Our binder, a nanobody, covers a surface where strands meet helices on a putative quinol monooxygenase from Bacillaceae. Nonpolar side chains line much of this patch, and charged ones lie along an exposed strand and the helix before it.

The target sequence is: MKYGLYGKLVAAEGKRTQLAEIMTNVASFMNEVEGCELYIVNQTDEEPDAICVFEVWKDAEAHQSSLSLETTRNLIAQAKPILEDVQRIHTLETVAGKGIN

The starting nanobody is: EVQLVESGGGVVQPGGSLRLSCAASGSISGLLKAAWYRQAPGKQRELVALIRYSGSIKSADSVKGRFTISRVNAKDTVYLQMNSLRPEDTALYYCYMKDAPFFDPEHYWGQGTLVTVSS

Numbering is sequential along each chain, with no antibody scheme. Every structure and outcome here is a computed prediction, untested at the bench.

Initially, the binder's CDR1 and CDR2 loops meet the target from Lys80 to Val86, while CDR3 lays Phe102 against the helices and Phe103 across the strands. Each candidate is built from, and compared with, the best design so far, the incumbent.

We begin with leucine in place of Pro101 in CDR3, and the modelled interface is essentially unchanged. Leucine rests on target Leu67, which proline only grazes, but binder Leu32 loses target Val86. Gain and loss may cancel, and we keep the starting design.

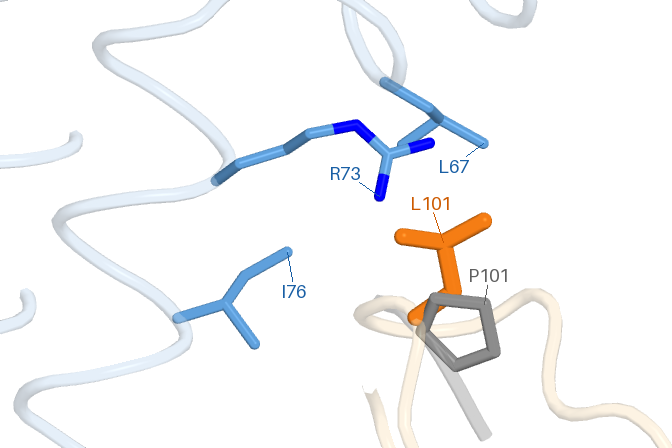
Leucine replaces Pro101 near target Leu67, Arg73 and Ile76, with the old side chain gray, the new one orange and the target blue. Throughout, dashed lines are the polar contacts of just the one model drawn; the text counts only contacts that most of the models share.

Isoleucine in place of Arg52, in CDR2, is favored by the calculation. Arginine makes a salt bridge and a backbone hydrogen bond with target Glu84, whereas isoleucine simply leans against it. Binder Ser29 also loses its hydrogen bond to target Lys80. The contacts don't explain the gain, though exposed salt bridges often barely repay the cost of shedding water. This becomes the incumbent.

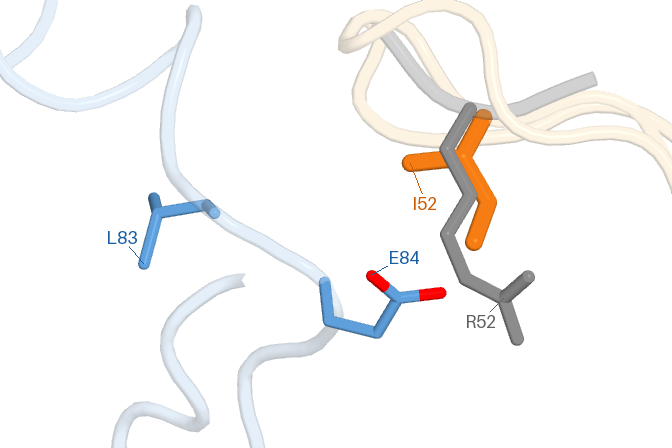
Isoleucine replaces Arg52 beside target Leu83 and Glu84.

Now take asparagine in place of Ile52, valine in place of Tyr53 and tyrosine in place of Phe103. The modelled interface deteriorates sharply, and the binder can no longer be placed reliably. In the incumbent, Ile52 touches target Glu84, Tyr53 covers Lys80 and Pro81, and Phe103 now sits among Leu9, Met23, Ile76 and Ala79. Those greasy surroundings might resent a hydroxyl, but we cannot single out a cause. All three are dropped.

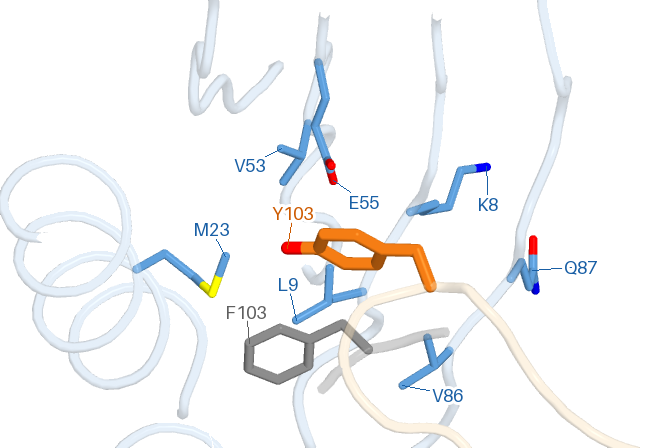
Tyrosine replaces Phe103, overlaid on the earlier pose near target Leu9, Met23, Val53 and Glu55.

With tyrosine in place of Ser56 and glycine in place of Phe103, we expect a weaker binder. Serine brushes target Glu84, and tyrosine finds no lasting partner. Glycine hydrogen-bonds through its backbone to target Arg88 but has no side chain to bury. Binder Phe102 picks up target Leu9 and Gly30 bonds to Lys80, apparently without compensating. The incumbent stays.

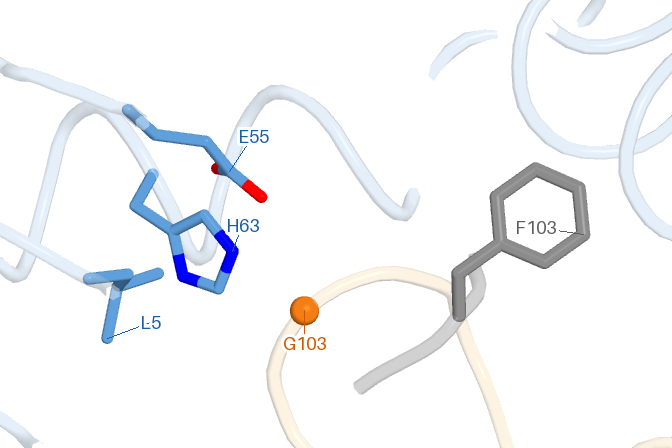
Glycine replaces Phe103 near target Leu5, Glu55 and His63, with the old binder overlaid on the new pose.

Isoleucine in place of Pro105, in CDR3, improves the modelled interface. Both residues lie on target Val86, Gln87 and Arg88, but the neighbors shift: binder Lys33 gains packing on Asp85, Phe102 on Leu75 and Phe103 on Gln87, while Asp104 loses its salt bridge to Arg88. A branched side chain with a freer backbone may seat the loop better. We carry it forward.

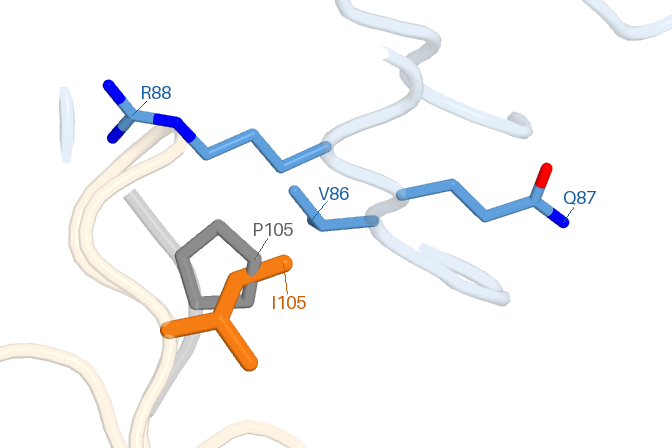
Isoleucine replaces Pro105 against target Val86, Gln87 and Arg88.

Next come arginine in place of Lys33, isoleucine in place of Pro101 and leucine in place of Phe103. The calculation favors the trio. Arginine, in CDR1, keeps lysine's salt bridge to target Asp85, and its branched tip adds a hydrogen bond to the Glu84 backbone. Position 101 moves from target Ile76 to Leu67 and Arg73. Leucine covers much less of the strands than phenylalanine, yet touches Gly7 and retains the backbone bond to Arg88. Binder Ser29 and Gly30 also bond to target Lys80, and Lys58 pairs with Glu84. This comparison cannot divide the credit, and all three join the incumbent.

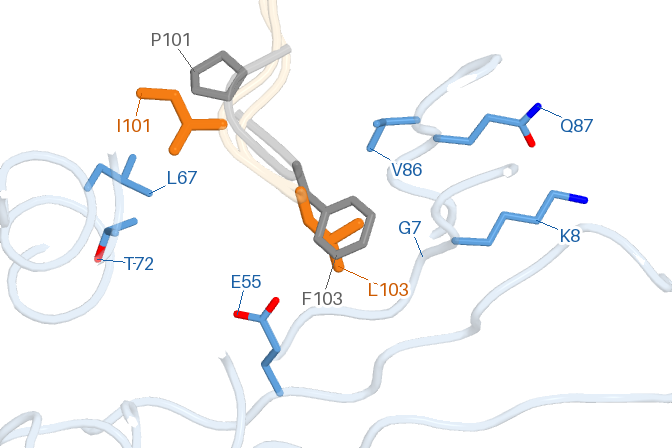
Leucine replaces Phe103 and isoleucine replaces Pro101, near target Gly7, Leu67 and Val86.

Methionine in place of Ala34, together with glutamate in place of His107, gives an expected stronger binder. Neither position holds a steady contact with the target before or after, and binder Ser29 lets go of Lys80. Any benefit may therefore arise within the nanobody, perhaps in how its loops are supported. Both are retained.

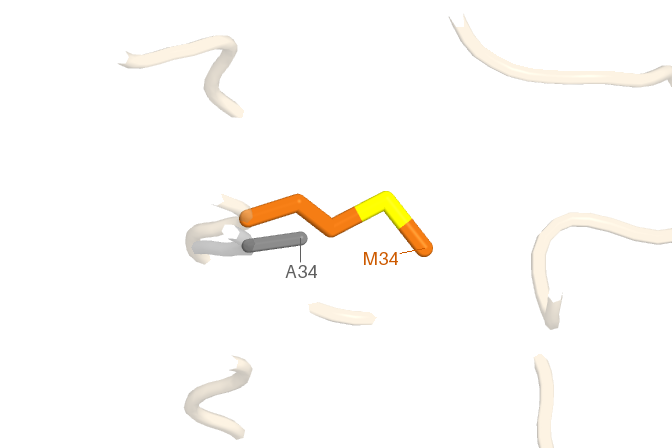
Methionine replaces Ala34, with no target residue close enough to draw.

Tyrosine in place of Leu50 and arginine in place of Ser54 are disfavored by the calculation. Position 50 has no stable target contact either way. Where serine skims target Pro81, arginine reaches Ala12 and Pro81 and forms a salt bridge with Glu84. Meanwhile, binder Arg33 loses its packing on Asp85, so the newcomer may disturb a more useful neighbor. We keep neither.

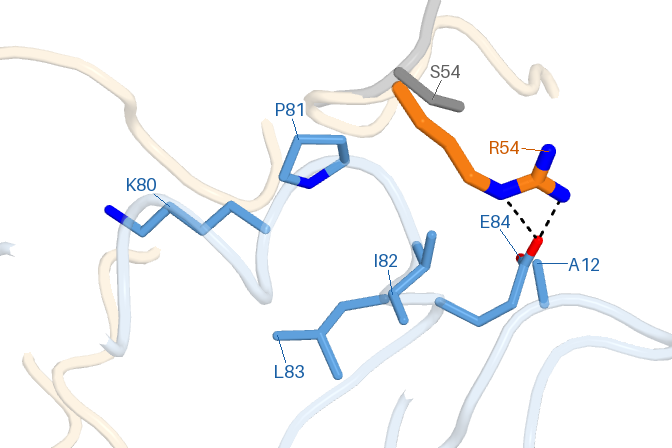
Arginine replaces Ser54 near target Ala12, Pro81 and Glu84.

Suppose we put lysine in place of Arg33, arginine in place of Ile52 and proline in place of Ile105. These reversions yield a much weaker predicted binder. The bond to the target's Glu84 backbone passes from position 33 to Arg52, and salt bridges return from Arg52 to Glu84 and from Asp104 to Arg88. Proline, however, scarcely reaches Arg88, where isoleucine spans Val86 to Arg88. The added charge pairs seem a poor exchange for that packing, and the incumbent stands.

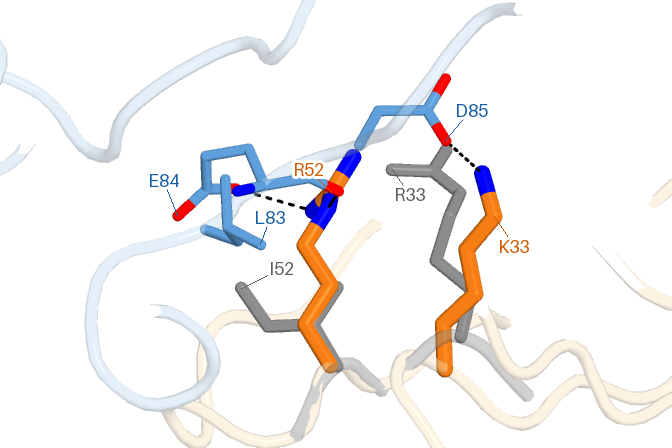
Lysine replaces Arg33 and arginine replaces Ile52, beside target Leu83, Glu84 and Asp85.

With arginine in place of Leu103, glutamate in place of Asp104 and leucine in place of Ile105, the modelled interface deteriorates greatly. The binder shifts. Position 103 keeps its backbone bond but leaves target Leu5 and Gly7 for Leu67, position 104 leaves Leu67, and position 105 loses its hold. Binder Phe102 also comes away from Met23, Val26 and Thr72. Putting a charge in a nonpolar site is one plausible cause, and the set is discarded.

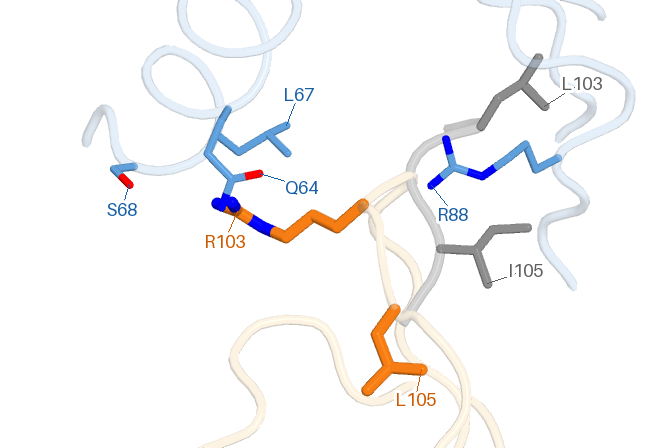
Arginine replaces Leu103 and leucine replaces Ile105 near target Leu67 and Arg88, with the old binder overlaid on the new pose.

The calculation strongly disfavors valine in place of Ser54 combined with arginine in place of Ile105. Valine settles on target Pro81 more closely than serine. Arginine only glances off Val86 and Arg88, perhaps repelled by the latter's like charge, and binder Leu103 loses target Leu5. Although Asp104 regains its salt bridge, we stay with the incumbent.

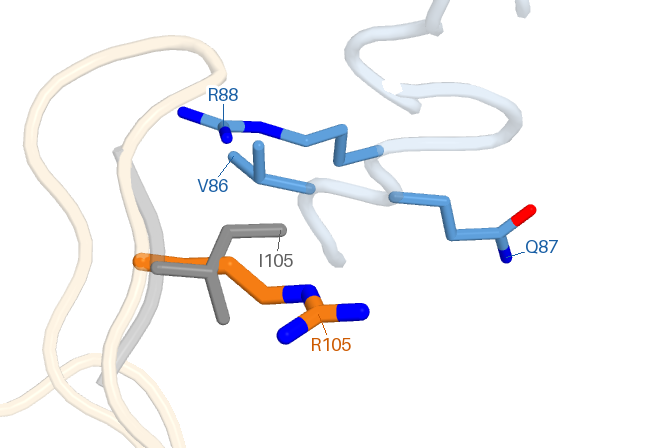
Arginine replaces Ile105 by target Val86, Gln87 and Arg88.

Glycine in place of Asp104 leaves predicted binding about level. Aspartate rests against target Leu67, while glycine makes only faint contact with His63, Leu67 and Arg88, and binder Leu103 gains Glu55. This side chain looks dispensable, but with no advantage to removing it, aspartate remains.

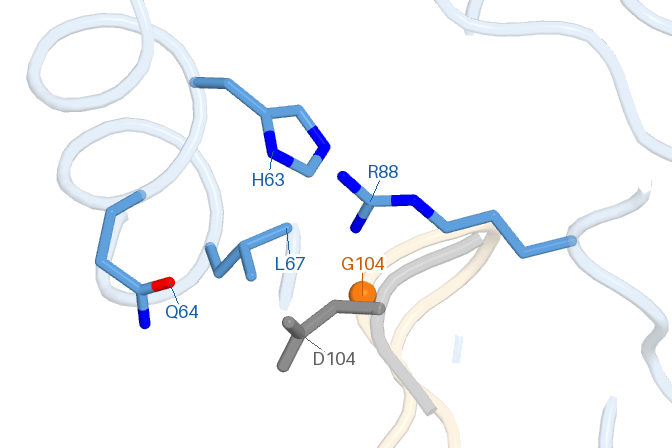
Glycine replaces Asp104 near target His63, Gln64, Leu67 and Arg88.

Consider serine in place of Gly30, leucine in place of Ile52 and phenylalanine in place of Leu103. The expected result is a weaker binder. Position 30 still bonds to target Lys80, and position 52 still touches Glu84. Phenylalanine adds Lys8, Leu9, Val53, Val86 and Arg88 to leucine's packing partners, yet binder Phe102 loses Leu9 and Leu32 loses Leu83. The larger ring may crowd its neighbors, though it is not tested alone. Nothing is kept.

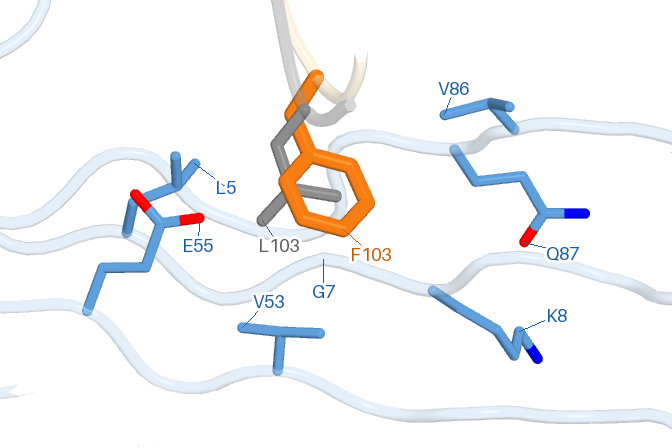
Phenylalanine replaces Leu103 among target Leu5, Gly7, Lys8, Val53 and Val86.

Under proline in place of Ile101, the modelled interface deteriorates. Contact switches from target Leu67 to Ile76, binder Leu32 loses Leu83, and binder Asp99 loses its salt bridge to Lys80. Isoleucine stays, and this reversal isolates its value in the present loop. Since leucine here was neutral in the starting design, shape or context probably matters beyond merely reaching Leu67.

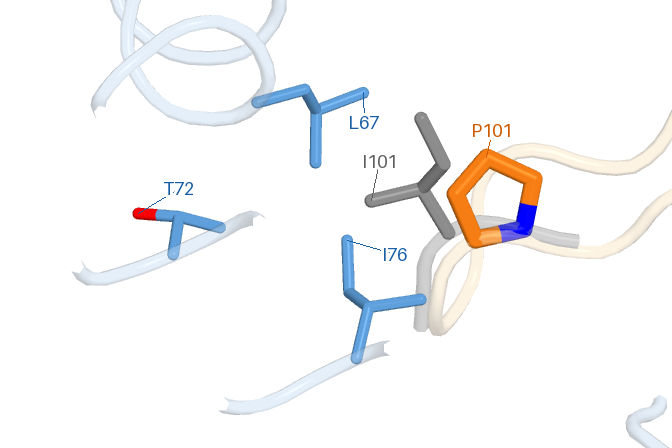
Proline replaces Ile101 near target Leu67, Thr72 and Ile76.

Arginine in place of Leu32, in CDR1, is heavily disfavored by the calculation. Leucine nestles against target Leu83, Asp85 and Val86, whereas arginine holds nothing steadily despite the nearby acid. Binder Leu31 moves onto Ile76 and Lys80, Gly30 loses its hydrogen bond, and Tyr53 slides from Lys80 and Pro81 to Leu83. Leucine appears to anchor this whole edge, and we keep it.

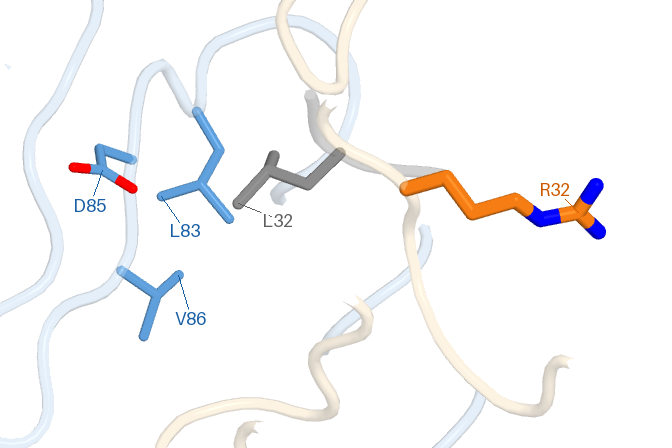
Arginine replaces Leu32 beside target Leu83, Asp85 and Val86.

Asparagine in place of Arg33 makes for a weaker predicted binder. A hydrogen bond to target Asp85 is all that replaces arginine's salt bridge, packing and bond to the Glu84 backbone. Length and positive charge both seem useful here, so arginine is retained.

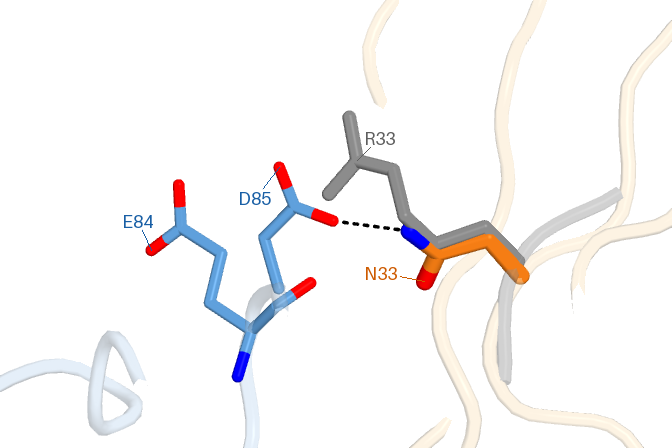
Asparagine replaces Arg33 next to target Glu84 and Asp85.

The overall best design thus carries Arg33, Met34, Ile52, Ile101, Leu103, Ile105 and Glu107. It is strongly favored over the start, and its interface is predicted with confidence.

Its sequence is: EVQLVESGGGVVQPGGSLRLSCAASGSISGLLRMAWYRQAPGKQRELVALIIYSGSIKSADSVKGRFTISRVNAKDTVYLQMNSLRPEDTALYYCYMKDAIFLDIEEYWGQGTLVTVSS

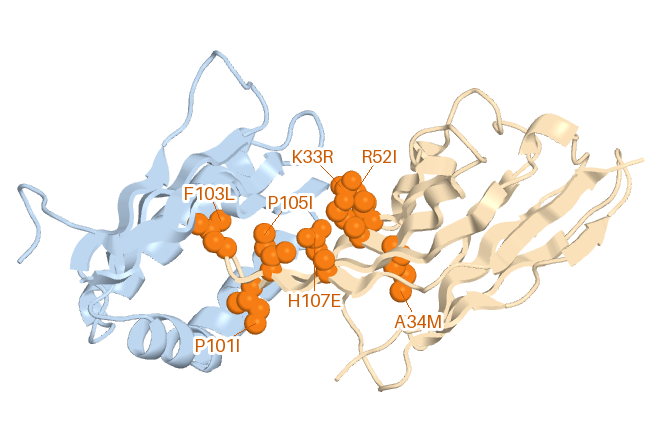
The final complex shows the target in pale blue, the binder in pale orange and side chains that differ from the start as orange spheres.

So what does this target want? The predictions favor a nonpolar core, with binder Leu32 on target Leu83 and Val86, Ile101 on Leu67, and Ile105 along Val86 to Arg88. Phe102, never varied, fills the space among target Leu9, Met23, Val26, Thr72, Leu75 and Ile76. Beside it, a moderately sized leucine at 103 appears sufficient, with its backbone bonded to Arg88.

At the rim, the predictions favor a long, positive Arg33 facing target Asp85 and a compact, nonpolar Ile52 against Glu84. Binder Lys98 and Asp99 pair with Asp85 and Lys80 in the model, while position 104 tolerates losing its side chain. The calculations argue against arginine at 32, against proline at 101 or 105 and, from combined substitutions only, against arginine at 103 or 105. Above all, they discourage adding salt bridges at the expense of the packing around them.